The surface our nanobody covers is a set of strands and their neighbouring loops on a DUF3568 family protein from Planctomycetota, where exposed hydrophobic side chains lie among lysines and arginines. Every structure and binding effect we discuss is a computer prediction, with nothing measured.

Here is the target: MKTRIIWAALLSTVALAPLGCKTTIVDPVSQSRATYRMGKLTAEEPREIDAVYTASEQAMSELGLKVVQRTKDALQAELVARDAQDKKVSVKLLSITKDTTRVTIDISPVEKAQRIHSAIRDNLGL

And here is the starting nanobody, numbered sequentially along its chain: QVQLQESGGGLVQAGGSLRLSCAASGRTSGILMYAWFRQTPGKEREFVAAINVNSGRTLYADSVKGRLTISRGNAKNTVSLQMNVLKPDDTAVYYCAAILSDSDYGFPYWGQGTQVTVSS

Co-folded model of the target and the binder:
Amino acid sequence: MKTRIIWAALLSTVALAPLGCKTTIVDPVSQSRATYRMGKLTAEEPREIDAVYTASEQAMSELGLKVVQRTKDALQAELVARDAQDKKVSVKLLSITKDTTRVTIDISPVEKAQRIHSAIRDNLGL
Amino acid sequence: QVQLQESGGGLVQAGGSLRLSCAASGRTSGILMYAWFRQTPGKEREFVAAINVNSGRTLYADSVKGRLTISRGNAKNTVSLQMNVLKPDDTAVYYCAAILSDSDYGFPYWGQGTQVTVSS
């Protein structure tokens, strides 16, 4: 009987000056790193694009986002969804290498983007 | 901004070879990847090959694996597409494209295209 309560401390979200500076976000549970800039969260995941696409679609469904557009090929993909207020959310994927995918989540505020990102990582086993 | 110029297109018989080049100018230091795409009339643009500038790692569409090779060119800010064992189905306009390290989606920079025609 092994109870593992993994607690995420609040991410260190320190906003540098808003003049186009990047904000580095570190997930204290997974030690993952993301950058938030101009309403977009960007991270690189050690998974191929097909796996990240599936994980992203799952994450959007789990969070109650209605996917309304899907595009995908071997290089890049996009999932566009609407929330309950009909606000647009996009998740864009780019294959950096065969086994590394850049994820870009376009939503404000940063906390919403972080929630989607965390769900994607959970679905990837990361 | 980044400007891209393709060269090396032309007419070649099936089974033949052709080498395409793409030269980038302008603000090139931020380029993350170069890619080749192709398009035939009435079809959507199709990914062919990509190369990561810093690592040199490559990606290929399944339809071209083993026949087409993307590589860095001899000159700085150039890429090449070596095309071997060409088939009539490879006939298309070939586009060079680039994405910057700070881009979030798609390839914002494109060349004007070069025609490759493979006769049977």

Each mutant is built on the best design so far, which we call the template, and compared with it.

We begin with the binder carrying L32S+Y105V, which is predicted to fall far below the template. L32 grazes the target's L94, I96 and R102, while Y105 rests on target K92. Both side chains shrink, and the mutant finds no reliable pose, so we cannot say which loss matters.

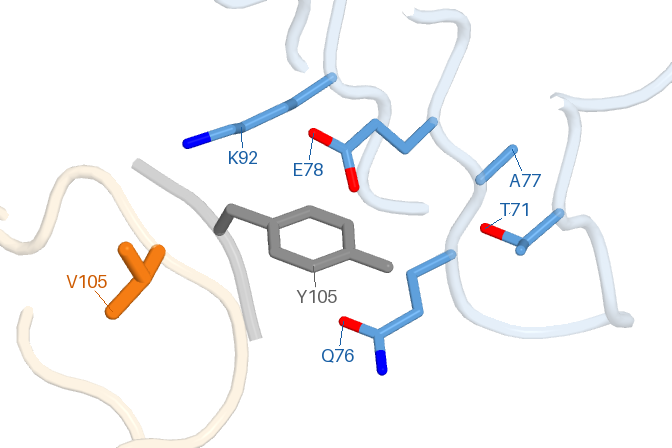
Y105V laid onto the template's pose near target Q76 and K92, with the old side chain gray, the new one orange and target residues blue. The close-ups each come from a single predicted structure, whose polar contacts are dashed; the text follows the consensus of the predictions, so the two can differ.

For R57Y+L100S, predicted binding improves greatly, and this becomes the template. In CDR2, R57 lies against only T97 of the target. Tyrosine spreads across I96, T97 and K98 and hydrogen-bonds to S95. Binder position 100 skims target R102 either way, so the ring is the likelier cause, although the edits arrive together.

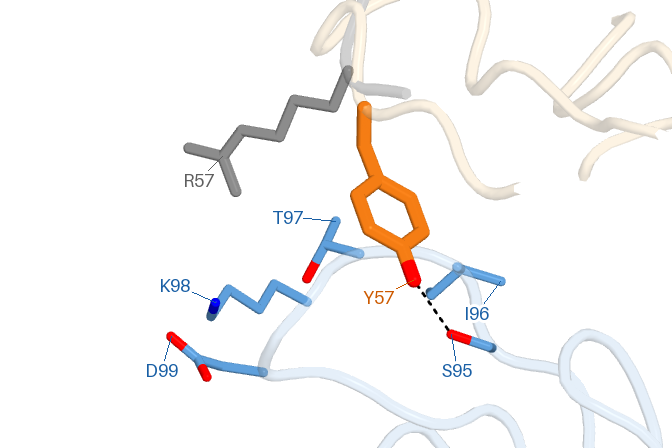
R57Y beside target S95, I96, T97 and K98.

The target is expected to associate far less readily with L59Y+S101T+F107Q. The template's L59 and F107 both touch target L75, and S101 makes a backbone hydrogen bond with target R102. No dependable pose emerges. Polar groups may suit that exposed leucine poorly.

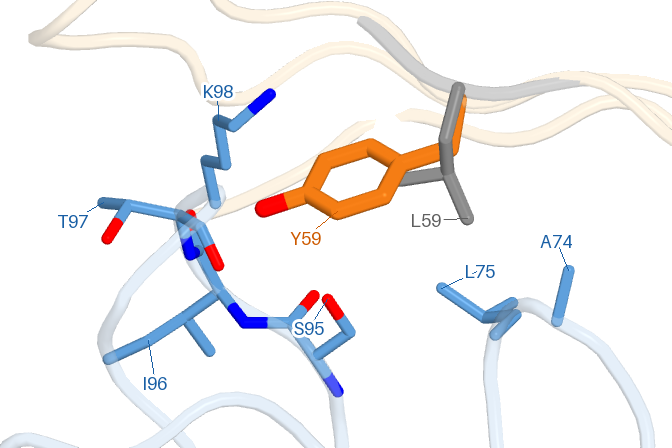
L59Y laid onto the template's pose near target A74 and L75.

A35Q+D102R+D104R is one to drop, with far worse predicted binding and no settled pose. The binder's A35 lies near target L75, D102 near target K22 and R37, and D104 forms a salt bridge with that R37. Turning two acids into arginines plausibly brings repulsion from this basic patch.

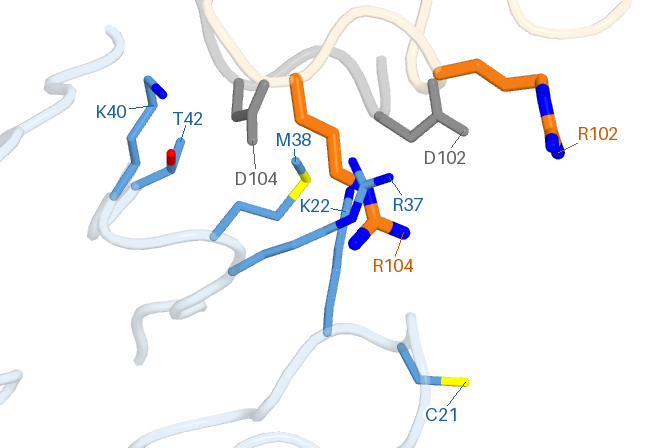
D104R and D102R laid onto the template's pose near target K22, R37 and K40.

S55T+Y57K+S103E leaves the nanobody a weaker binder in the model. Lysine keeps only T97 of the tyrosine's four target partners, a likely cost. T55 makes only a glancing contact, and E103 keeps the backbone bond to target R102, though the binder's S101 loses its own.

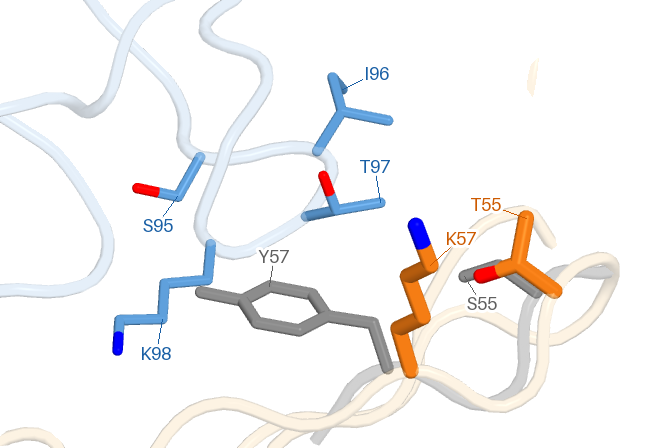
Y57K and S55T beside target S95, I96, T97 and K98.

Now take Y57F+S101R+D104N, which is predicted to underperform the template. Phenylalanine keeps the ring contacts but has no hydroxyl for target S95. N104 trades the salt bridge with target R37 for a bond to its backbone, and R101 still bonds to target R102. The missing hydroxyl or the more positive charge could be responsible, even though binder D102 gains a salt bridge with target K22.

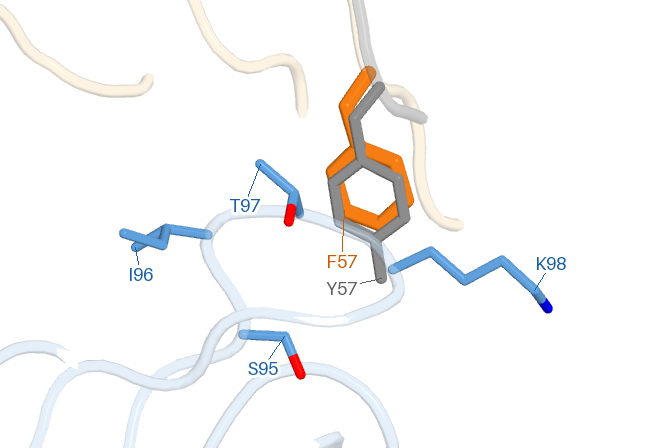
Y57F beside target S95, I96, T97 and K98.

With L32D+M33Y+F107L, computed binding deteriorates sharply, and no convincing pose remains. In the template, L32 brushes target I96, M33 lies on target L94 and I96, and F107 on target L75 and Q76. Adding charge and reshaping two hydrophobic contacts may spoil that fit.

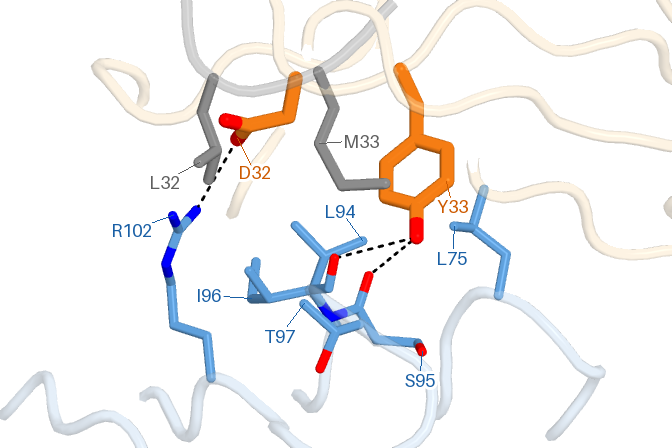
M33Y and L32D near target L75, L94, I96 and R102.

N52T+S55Y is expected to engage the target far less readily. T52 keeps the hydrogen bond to the backbone of target I96, and Y55 reaches a new partner, target E44. But the pose shifts, and binder Y57 loses its bond to target S95, while S101 and S103 lose theirs to target R102. The new contacts apparently cannot make up for these.

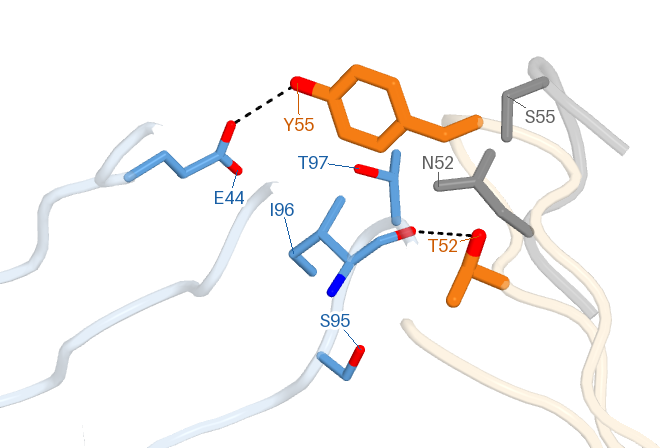
S55Y and N52T near target E44, I96 and T97.

I99A+S101V+D104E also goes, as its predicted binding is worse. E104 preserves the salt bridge with target R37, and V101 the backbone bond to target R102. A99 gives up only faint contacts with target L94 and R102, so the contacts explain little here.

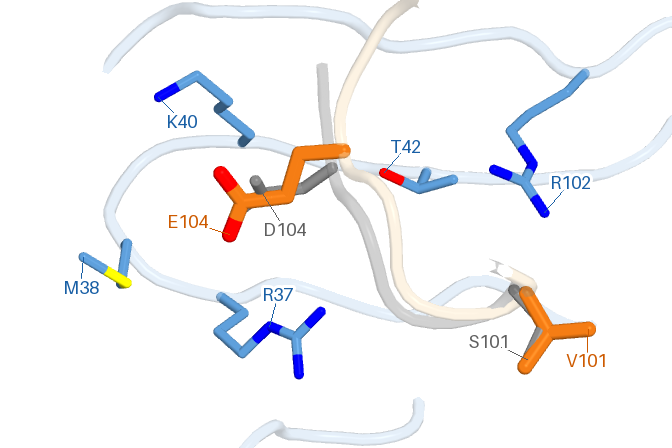
D104E and S101V near target R37, K40 and R102.

Y57D alone makes for a weaker predicted binder. Aspartate touches only target T97, losing S95, I96 and K98, and binder M33 and L59 each lose a contact too. This single edit suggests that an acid near target K98 is no substitute for the tyrosine's broad coverage.

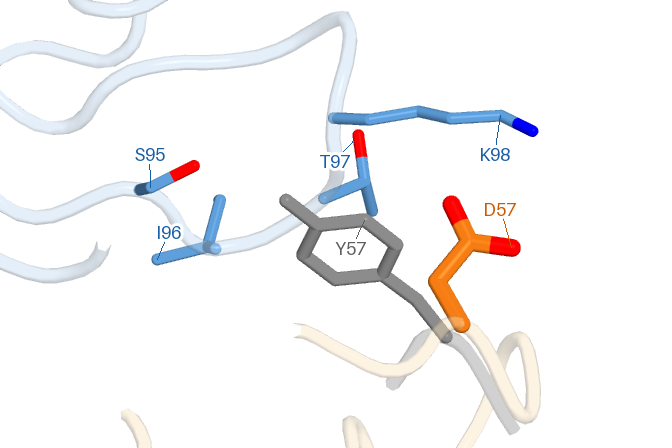
Y57D beside target S95, I96, T97 and K98.

The binder carrying Y57F+I99T+S103R trails the template badly in the prediction. Again F57 cannot bond to target S95, and T99 only grazes target L94. R103 brings positive charge close to target R37, and binder positions 101 and 103 both lose their backbone bonds to target R102. Repulsion may be unsettling CDR3.

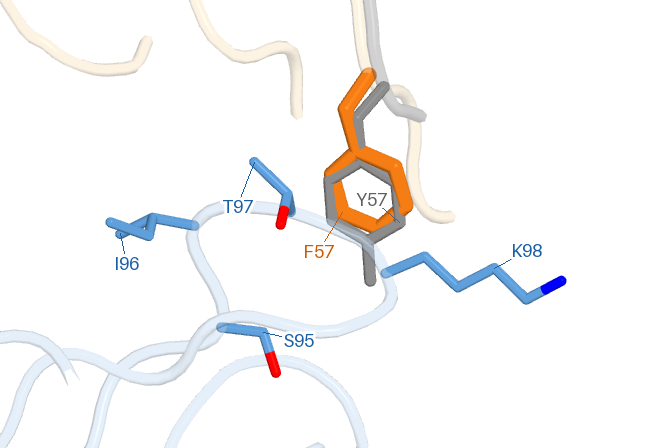
Y57F alongside target S95 through K98.

For S55T+L59P+D104L, predicted binding improves, giving us a new template. L104 abandons the salt bridge and lies against target R37 and M38. T55 remains peripheral, and P59 eases away from target A74 and L75, while binder M33 and A50 now reach L75. Better hydrophobic packing may outweigh the lost charge pair, but no edit can claim the credit alone.

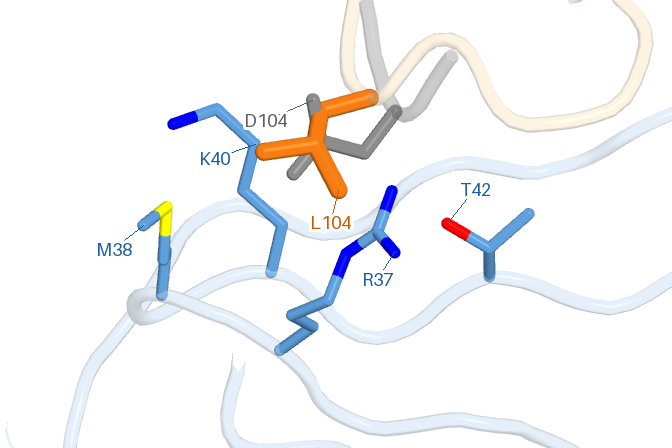
D104L near target R37, M38 and K40.

The target is expected to associate more readily with P108D, which we also carry forward. Neither proline nor aspartate makes lasting contact with the target, so contacts do not explain the gain. A freer CDR3 backbone or distant attraction to the basic surface might.

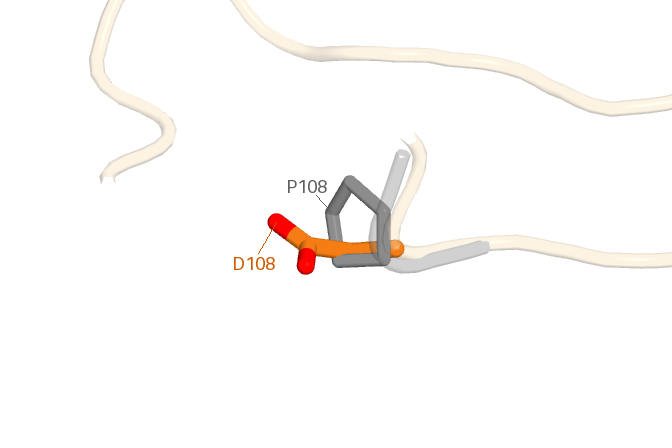
P108D, with no target residue close enough to draw.

Y105I brings no real gain or loss in predicted binding, so the template stays. Tyrosine rests on target K40, whereas isoleucine only skims K40 and K92. The ring seems dispensable here.

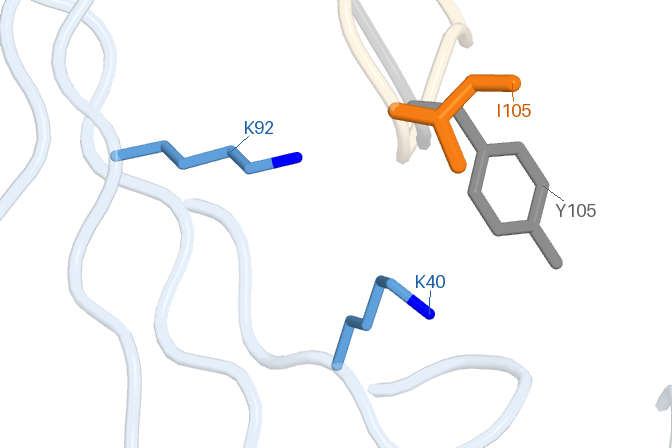
Y105I near target K40 and K92.

A50W+N52F+S101Y leaves a far weaker predicted binder, without a trustworthy pose. The template's A50 sits against target L75, N52 bonds to the backbone of target I96, and S101 bonds to target R102. Three large rings may crowd these sites, and phenylalanine cannot supply the asparagine's hydrogen bond.

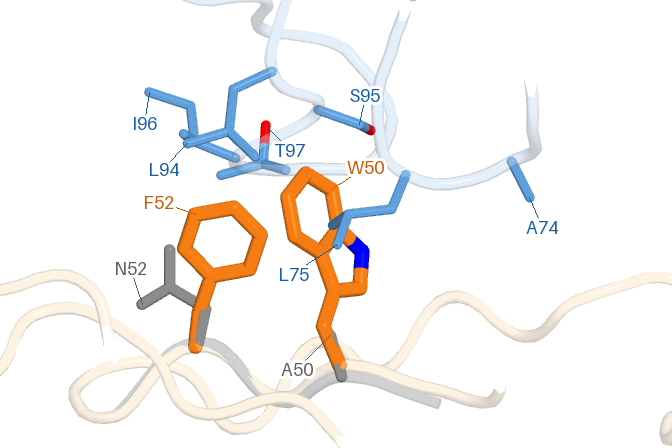
A50W and N52F laid onto the template's pose near target L75 and I96.

Next is Y57R+S100D, which is modelled to bind far less well than the template. Arginine still hydrogen-bonds to target S95 and touches T97 and K98, but no longer covers I96, and binder M33 loses target L94. D100 merely skims target R102, as serine does. The hydrogen bond alone seems insufficient, though the aspartate may share the blame.

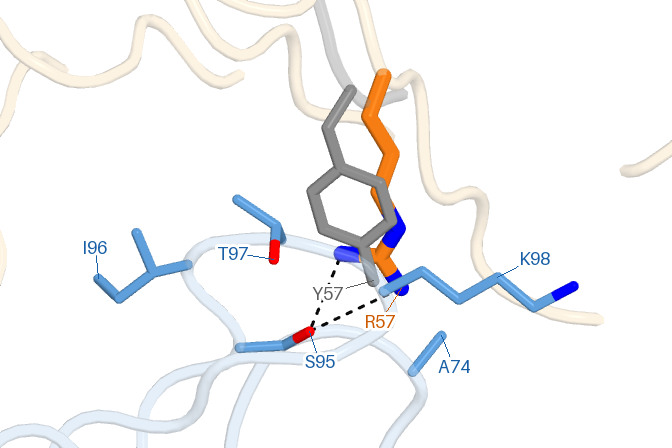
Y57R beside target S95, I96, T97 and K98.

For Y57S+D102W, predicted binding deteriorates steeply, with no clear pose. Serine is probably too short to span target S95 through K98, and tryptophan replaces a binder acid lying near target R37 and R102. Either could hurt.

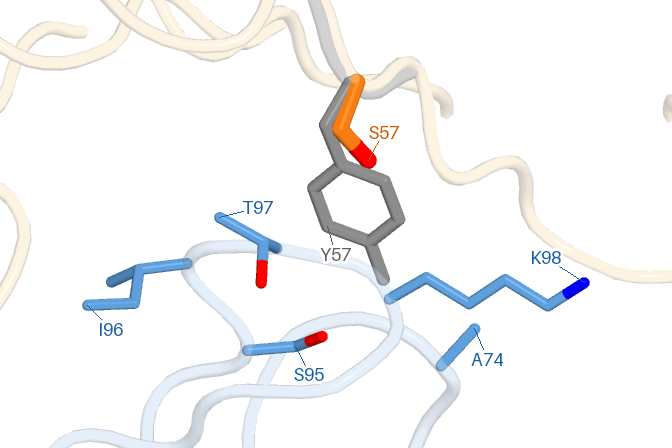
Y57S laid onto the template's pose near target S95, I96, T97 and K98.

Our best design therefore carries S55T+R57Y+L59P+L100S+D104L+P108D. It has a confidently modelled interface and is predicted to bind far better than the start.

Here is its sequence: QVQLQESGGGLVQAGGSLRLSCAASGRTSGILMYAWFRQTPGKEREFVAAINVNTGYTPYADSVKGRLTISRGNAKNTVSLQMNVLKPDDTAVYYCAAISSDSLYGFDYWGQGTQVTVSS

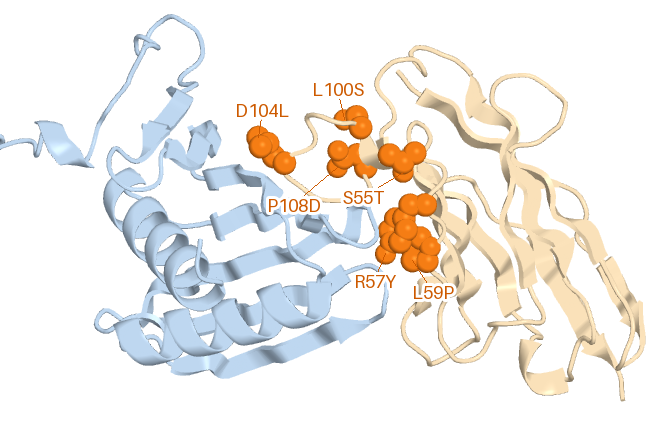
The final complex, with the target pale blue, the binder pale orange and side chains that differ from the start as orange spheres.

So what does this target want? The predictions favor tyrosine at binder position 57, with a ring to cover target I96 through K98 and a hydroxyl for S95. Beside it, binder N52 bonds to the backbone of target I96. They also favor hydrophobic cover for target L75, supplied by binder M33, F47, F107 and a small A50, with M33 extending to target L94 and I96.

In CDR3, the favored design keeps the backbone bond from S101 to target R102, sets leucine at 104 against target R37, M38 and K40, and has aspartate at 108, away from the interface. Position 105 accepts tyrosine or isoleucine. The predictions argue against replacing Y57, adding arginines at binder positions 101 through 104, and placing bulky rings at 50, 52 or 55, although most of these warnings come from edits tried in combination.